Q: The target is a Bacteroidota NifU C-terminal domain-containing protein of the NIF FeS cluster assembly system: MMNKQDIISKVEIGLNKVRPFLQSDGGDVRIVDLSEDGVLKLEFLGNCSSCSMSNMTFKSGIEENVLMEAPEINSIIVTNLTAN

The starting antibody Fv is: VH: QVQLLESGGKLVKPGGSLRLSCAASGFNSRYLPAIWIRQAPGKGLEWISYITPTGSYIIYADSLMGRFTISRDNAKNSLYLQMNSLRTEDTAVYYCARHSPPGPGRLGHGLLFGHWGQGTLVTVSS VL: DIVMTQSPLSLPVTPGEPASISCRSSQSLVFFAGLNYLEWYLQKPGQSPQLLIYLASNRFSGVPDRFSGSGSGTDFTLKISRVEAEDAGVYYCMQSAQDPPTFGGGTKVEIK

Where do they meet?

A: Mainly along the target's helical stretch from M56 to M68, flanked by F21, D25 and the loops around S54 and P71. Antibody residues carry H: or L: for the heavy or light chain, target residues have no prefix, and numbering is sequential along each chain. All structures and binding effects here are computed, not measured.

Q: H:S56 grazes E63, S75 and I76, H:G105 grazes K17, and H:F113 has no steady contact. What would you anticipate from H:S56D+H:G105W+H:F113L?

A: A predicted improvement, making this the current lead. H:D56 hydrogen-bonds to S75 and the I76 backbone, while the other two add no contact. Those bonds may offset the like charge of nearby E63, but no change is tested alone.

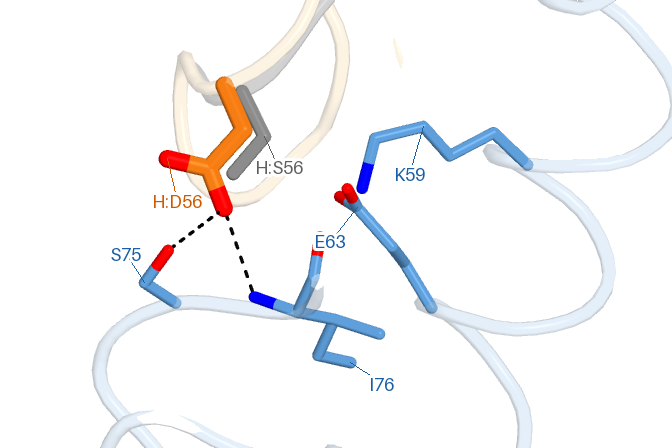
H:S56D beside E63, S75 and I76, with the old side chain gray, the new one orange and target residues blue. These views use one predicted model apiece and draw its polar contacts as dashes; the text goes by what most predictions agree on, which may be fewer bonds.

Q: H:Y31 rests on L67 and M68, H:S100 has no steady contact, and L:F32 meets L22, D25, M53 and F58. Does H:Y31H+H:S100A+L:F32L impair binding?

A: No, predicted binding improves, and this becomes the current lead. H:H31 also reaches E64, L:L32 settles against F21 and F58, and H:A100 stays clear. H:D56 loses some contacts, but E64 gains other partners, which may explain the benefit.

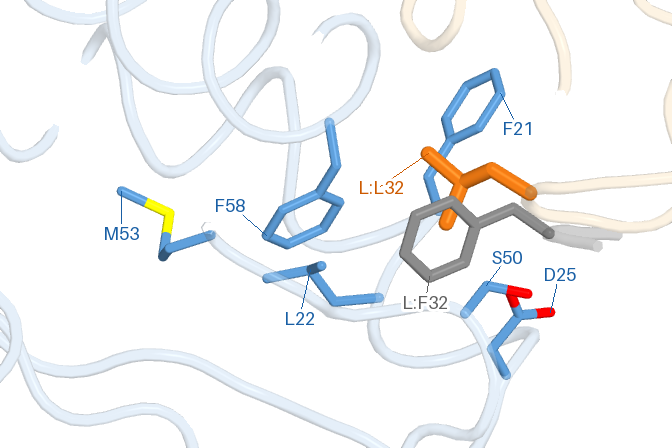
L:F32L near F21, L22, M53 and F58.

Q: H:T52 lies against K59, H:L107 against K17 and F21, and L:Y37 against T57. Would ordering H:T52S+H:L107F+L:Y37K give me a better binder?

A: No, a far worse one by prediction. H:F107 reaches V18, F21, F58 and G61, but H:S52 and L:K37 only brush the target. Trading tyrosine's ring for a charge beside T57 may be costly.

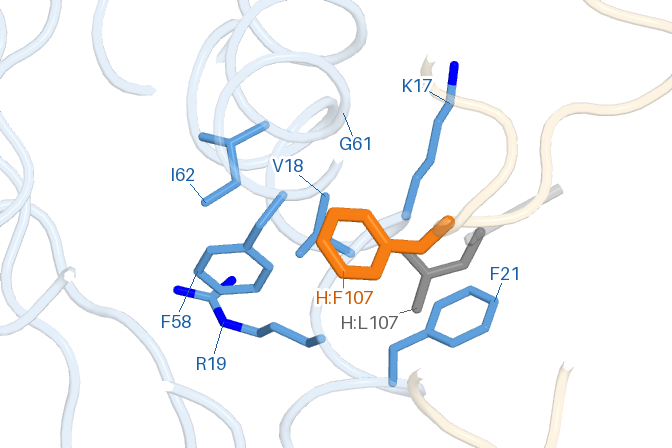
H:L107F among V18, F21, F58 and G61.

Q: H:R30 hydrogen-bonds to N74 and the P71 and I73 backbone, H:H99 bonds to E64, and L:Y37 covers T57. Briefly: H:R30V+H:H99N+L:Y37Q and binding?

A: Predicted to impair it. H:V30 grazes L67, H:N99 grazes E64, and L:Q37 lets go. Valine has neither arginine's reach nor its hydrogen-bond donors, a plausible part of the loss.

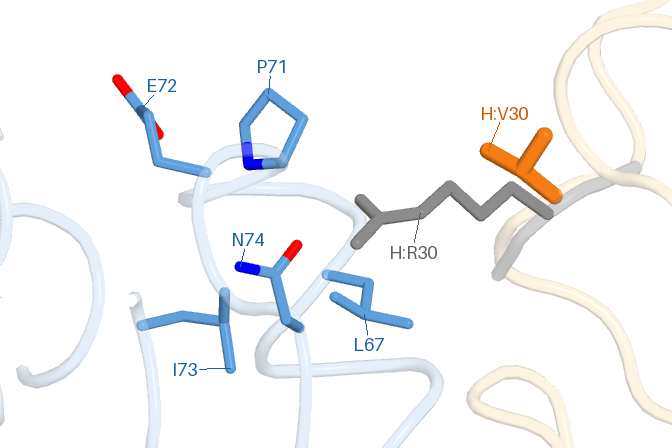
H:R30V near L67, P71, I73 and N74.

Q: H:Y50 bonds to S60 and the M56 backbone, H:Y57 bonds to the S54 backbone and covers M56 and K59, and L:D99 grips N55 and M56. What should I expect from H:Y50F+H:Y57V+L:D99N?

A: Essentially no predicted change, so the current lead stays. H:F50 lies on M56, H:V57 keeps K59, and L:N99 bonds to the S54 and M56 backbone. The tyrosine hydroxyls seem dispensable here, though the asparagine may be compensating.

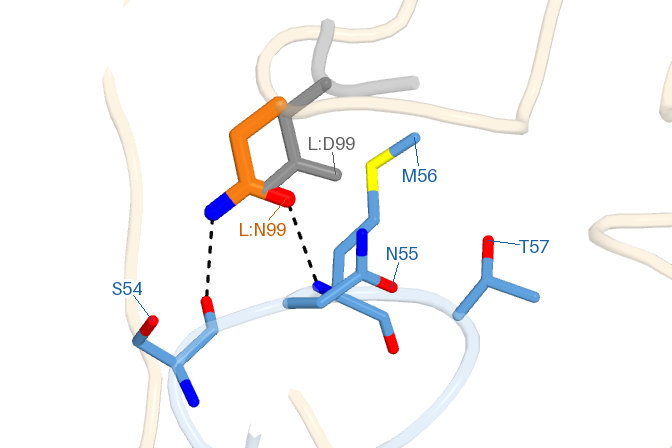
L:D99N beside S54, N55 and M56.

Q: H:H99 bonds to E64, H:L107 touches K17 and F21, and L:A97 bonds through its backbone to N55. Does H:H99I+H:L107P+L:A97V impair binding?

A: Yes, severely in the model. H:I99 loses E64, H:P107 meets V18, F21, F58 and G61, and L:V97 keeps its bond. Proline may constrain CDR-H3 unfavorably, but the contacts leave the cause open.

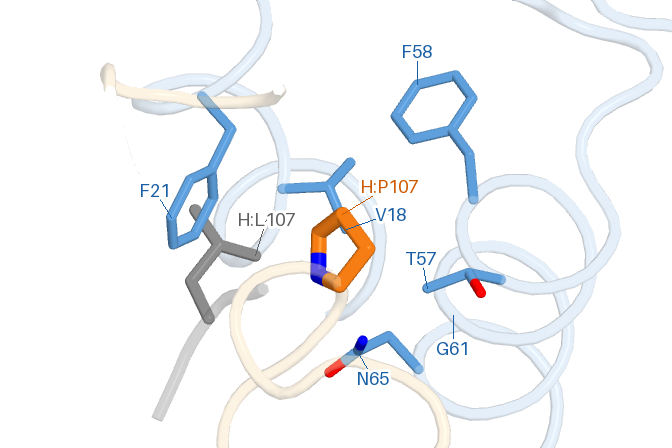
H:L107P near V18, F21, F58 and G61, with the old binder laid onto the new pose.

Q: H:R30 holds the P71 loop, H:Y50 holds M56 and S60, and H:P101 rests on E64. Is H:R30K+H:Y50R+H:P101S worth ordering?

A: No, it is predicted to be much worse, with no reliable placement on the target. Arginine against greasy M56 is one suspect, but there are no trustworthy contacts to check.

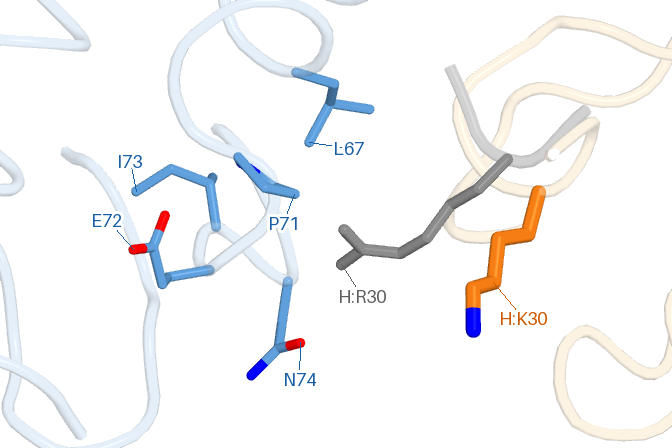
H:R30K near P71, I73 and N74, with the mutant laid onto the earlier pose.

Q: H:H31 touches E64, L67 and M68, H:P53 touches S60 and E63, and H:P101 touches E64. In short, H:H31R+H:P53H+H:P101L?

A: Predicted binding falls sharply, and the pose shifts. H:R31 skims E64 and M68, H:H53 makes a backbone bond to E63, and H:L101 loses contact. The larger side chains probably disturb a close fit along the helix.

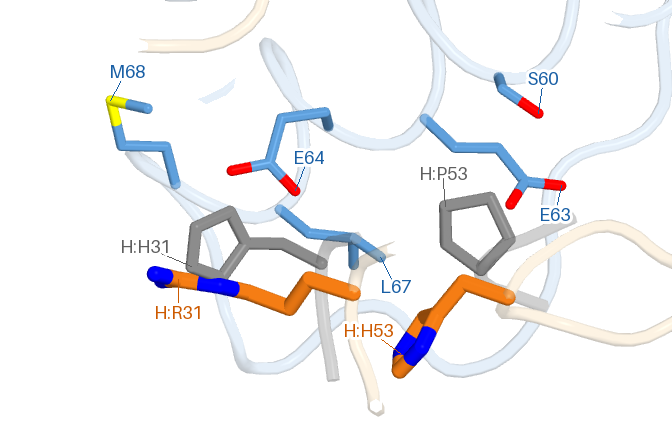
H:H31R and H:P53H near S60, E63, E64, L67 and M68.

Q: H:P53 sits on S60 and E63, H:D56 is near E63's like charge, and H:H99 bonds to E64. What do you anticipate for H:P53N+H:D56W+H:H99N?

A: A steep predicted decline. H:N53 meets E63 and L67, H:W56 spreads over K59, E63, I76 and V78, and H:N99 disengages. Neighbors lose K59, E64 and M68, so the new contacts may come at the expense of the existing fit.

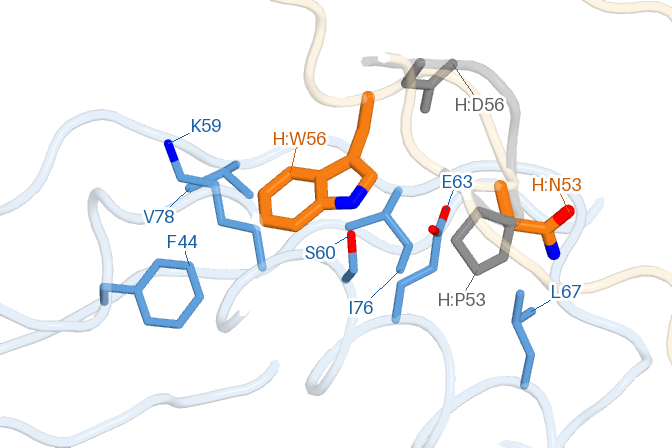
H:D56W and H:P53N near K59, E63, L67, I76 and V78.

Q: H:G110 grazes T57, L:L35 leans on F21, and L:P101 leans on M56. Does H:G110K+L:L35F+L:P101R hurt binding?

A: Yes, badly by prediction, and the model cannot place this mutant with confidence. Long, charged side chains may find no room beside M56 and T57.

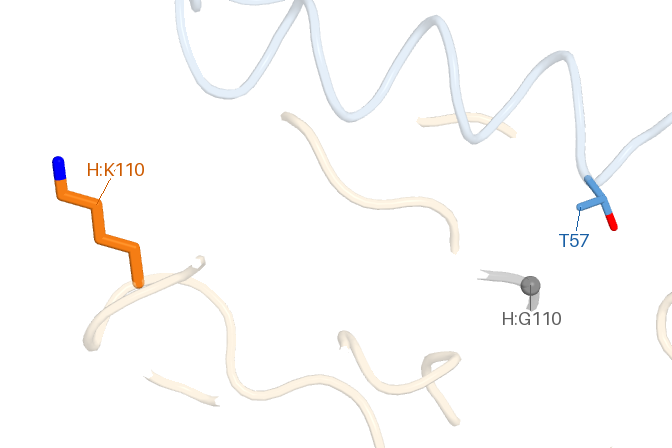
H:G110K beside T57, with the mutant laid onto the earlier pose.

Q: H:D56 neighbors E63, L:A33 and L:L35 both touch F21, and L:A33 bonds through its backbone to D25. Would H:D56N+L:A33Y+L:L35A be a better order?

A: No, it is computed to be far worse. H:N56 sheds the charge and bonds to S75 and the I76 backbone. However, L:Y33 keeps F21 without the D25 bond, and L:A35 falls short of F21, so the damage may lie in CDR-L1.

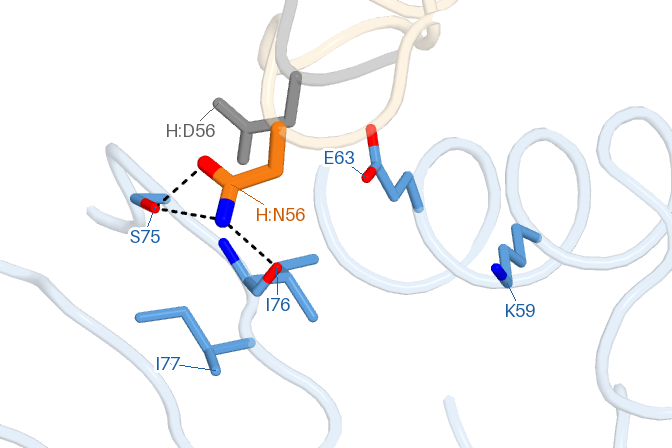
H:D56N near E63, S75 and I76.

Q: H:D56 is still beside E63, H:L107 meets K17 and F21, and L:D99 holds N55 and M56. Briefly, H:D56N+H:L107I+L:D99E?

A: A large predicted loss. H:N56 again bonds to S75 and I76, H:I107 meets V18 and F21, and L:E99 keeps M56 while trading N55 for S54. These conservative changes leave contacts that do little to explain the drop.

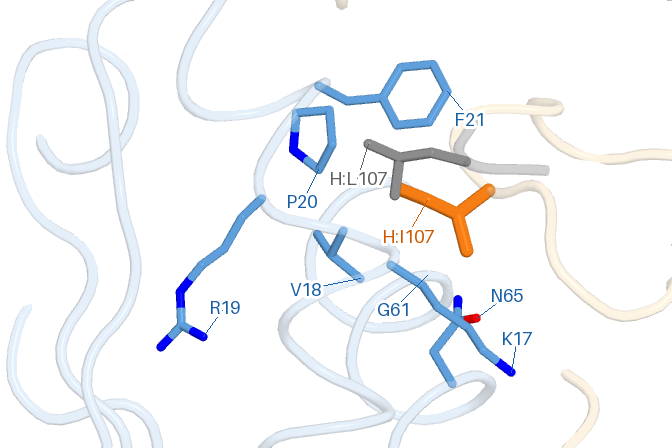
H:L107I near K17, V18 and F21.

Q: H:P53 rests on S60 and E63, H:W105 has no steady contact, and H:L107 meets K17 and F21. What would follow from H:P53Q+H:W105F+H:L107R?

A: A major decline in predicted binding. H:Q53 hydrogen-bonds to S60 and E63, H:F105 stays clear, and H:R107 only brushes F21. Arginine probably suits that hydrophobic patch poorly, and losing proline may loosen CDR-H2.

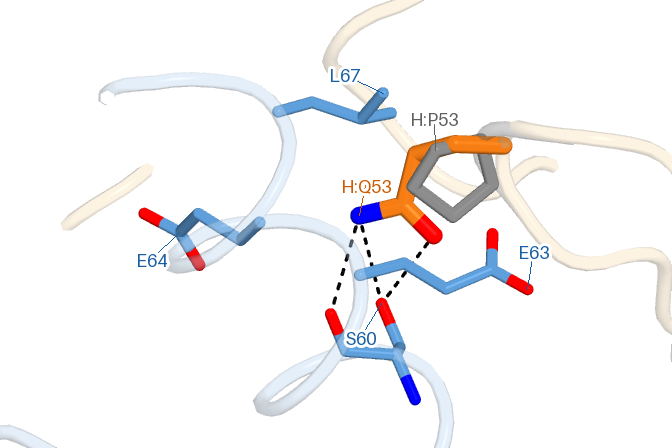
H:P53Q near S60, E63 and L67.

Q: H:T52 touches K59, H:H99 bonds to E64, and H:H109 has no steady contact. Does H:T52S+H:H99G+H:H109D impair binding?

A: No, predicted binding improves, and this becomes the current lead. H:S52 keeps K59, H:G99 gives up E64, H:D109 grazes it, and H:L111 gains M56. Glycine may let CDR-H3 settle better, though the credit cannot be divided. Losing the H:H99 bond therefore seems an insufficient explanation for the earlier declines.

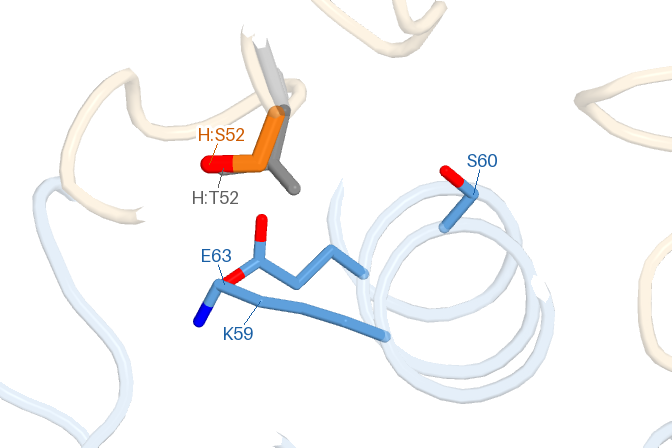
H:T52S near K59, S60 and E63.

Q: H:S52 touches K59, H:R106 grazes F21, and L:D99 holds N55 and M56. Would ordering H:S52K+H:R106D+L:D99V get me a better binder?

A: No, a much worse one by prediction, with no dependable pose. Lysine may crowd or repel K59, and valine's side chain cannot hydrogen-bond to the M56 backbone.

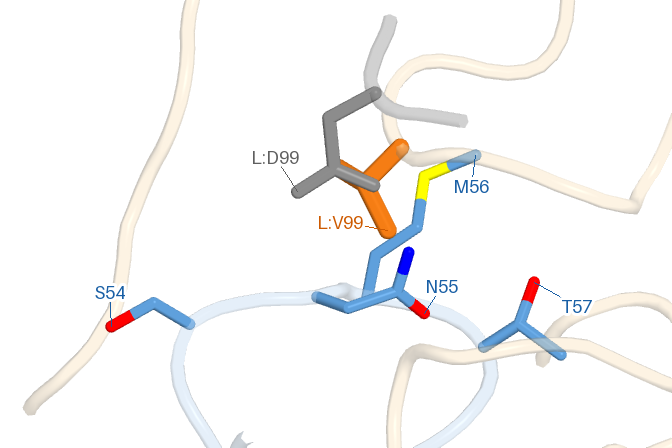
L:D99V near N55 and M56, with the mutant laid onto the earlier pose.

Q: H:P33 lies on S60, while H:A34 and H:G114 have no steady contact. Briefly, H:P33S+H:A34S+H:G114H?

A: No real predicted effect, so the current lead stays. H:S33 hydrogen-bonds to S60 and E64, and the other two remain clear. Neighbors lose packing on those same residues, perhaps canceling the gain.

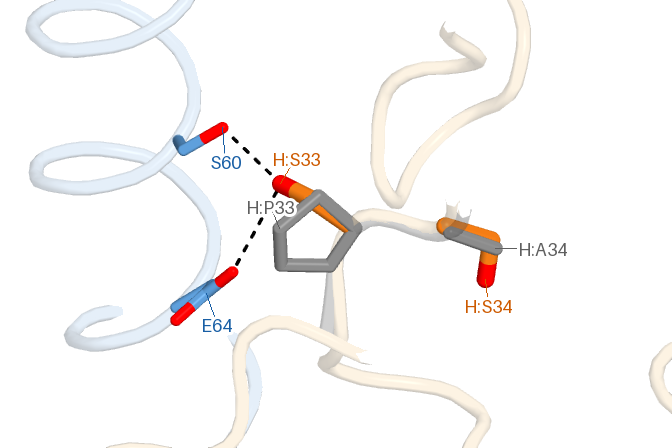
H:P33S and H:A34S near S60 and E64.

Q: H:S52 touches K59, H:P53 touches S60 and E63, and H:D56, still near E63, now forms a salt bridge with K59. What do you expect from H:S52R+H:P53A+H:D56N?

A: A large predicted decline. H:R52 pairs with E63 and bonds to N55 and the N84 backbone, but H:A53 and H:N56 only skim the target. The K59 salt bridge goes, as do bonds from H:T54 and H:Y57, suggesting that CDR-H2 fits less snugly.

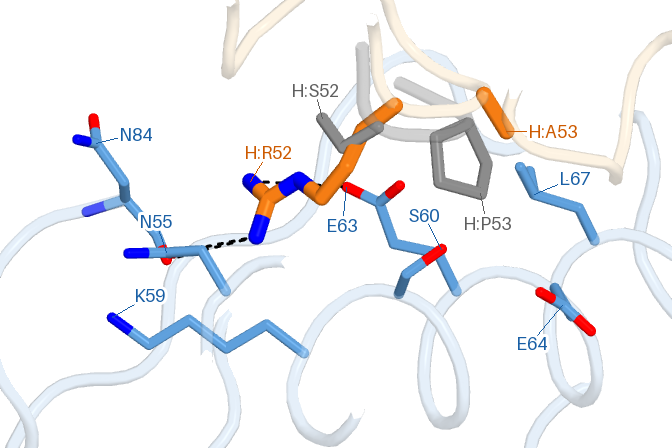
H:S52R and H:P53A near N55, K59, S60 and E63.

Q: Which design comes out best?

A: The one carrying H:Y31H+H:T52S+H:S56D+H:H99G+H:S100A+H:G105W+H:H109D+H:F113L+L:F32L. It is predicted to bind far better than the start, with moderate confidence in its interface. Its sequence is: VH: QVQLLESGGKLVKPGGSLRLSCAASGFNSRHLPAIWIRQAPGKGLEWISYISPTGDYIIYADSLMGRFTISRDNAKNSLYLQMNSLRTEDTAVYYCARGAPPGPWRLGDGLLLGHWGQGTLVTVSS VL: DIVMTQSPLSLPVTPGEPASISCRSSQSLVFLAGLNYLEWYLQKPGQSPQLLIYLASNRFSGVPDRFSGSGSGTDFTLKISRVEAEDAGVYYCMQSAQDPPTFGGGTKVEIK

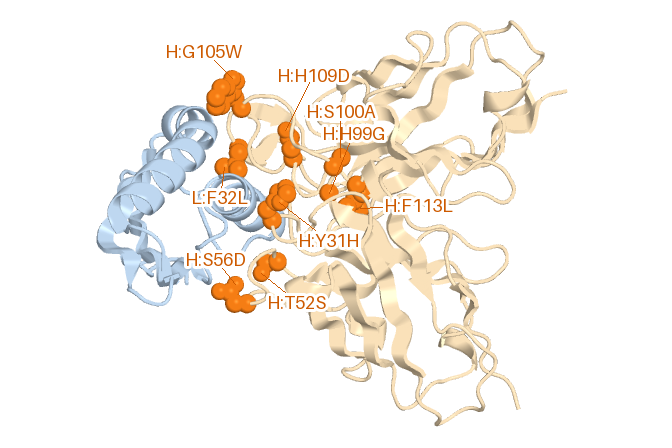
The final complex, with the target pale blue, the binder pale orange and changed side chains as orange spheres.

Q: What does this target want from a binder?

A: The predictions favor uncharged, mostly hydrophobic cover on two patches: H:L107, L:L32, L:A33 and L:L35 around F21 and F58, and H:Y50, H:L111, L:Y37 and L:P101 over M56 and T57. Along the helix they favor compact residues, namely H:H31 by E64 and L67, H:S52 by K59, and H:P53 on S60 and E63. Polar anchors complete the fit: H:R30 to the P71 loop, H:T54 to E63, H:D56 to K59, and aspartate or asparagine at L:99 to the M56 backbone.

They disfavor lysine or arginine at H:52 or on the hydrophobic patches. Every mutant replacing H:P53, H:D56, H:L107 or L:Y37 also has weaker predicted binding, even when it adds contacts. Because changes always come in groups, these are patterns, not proof about any single residue.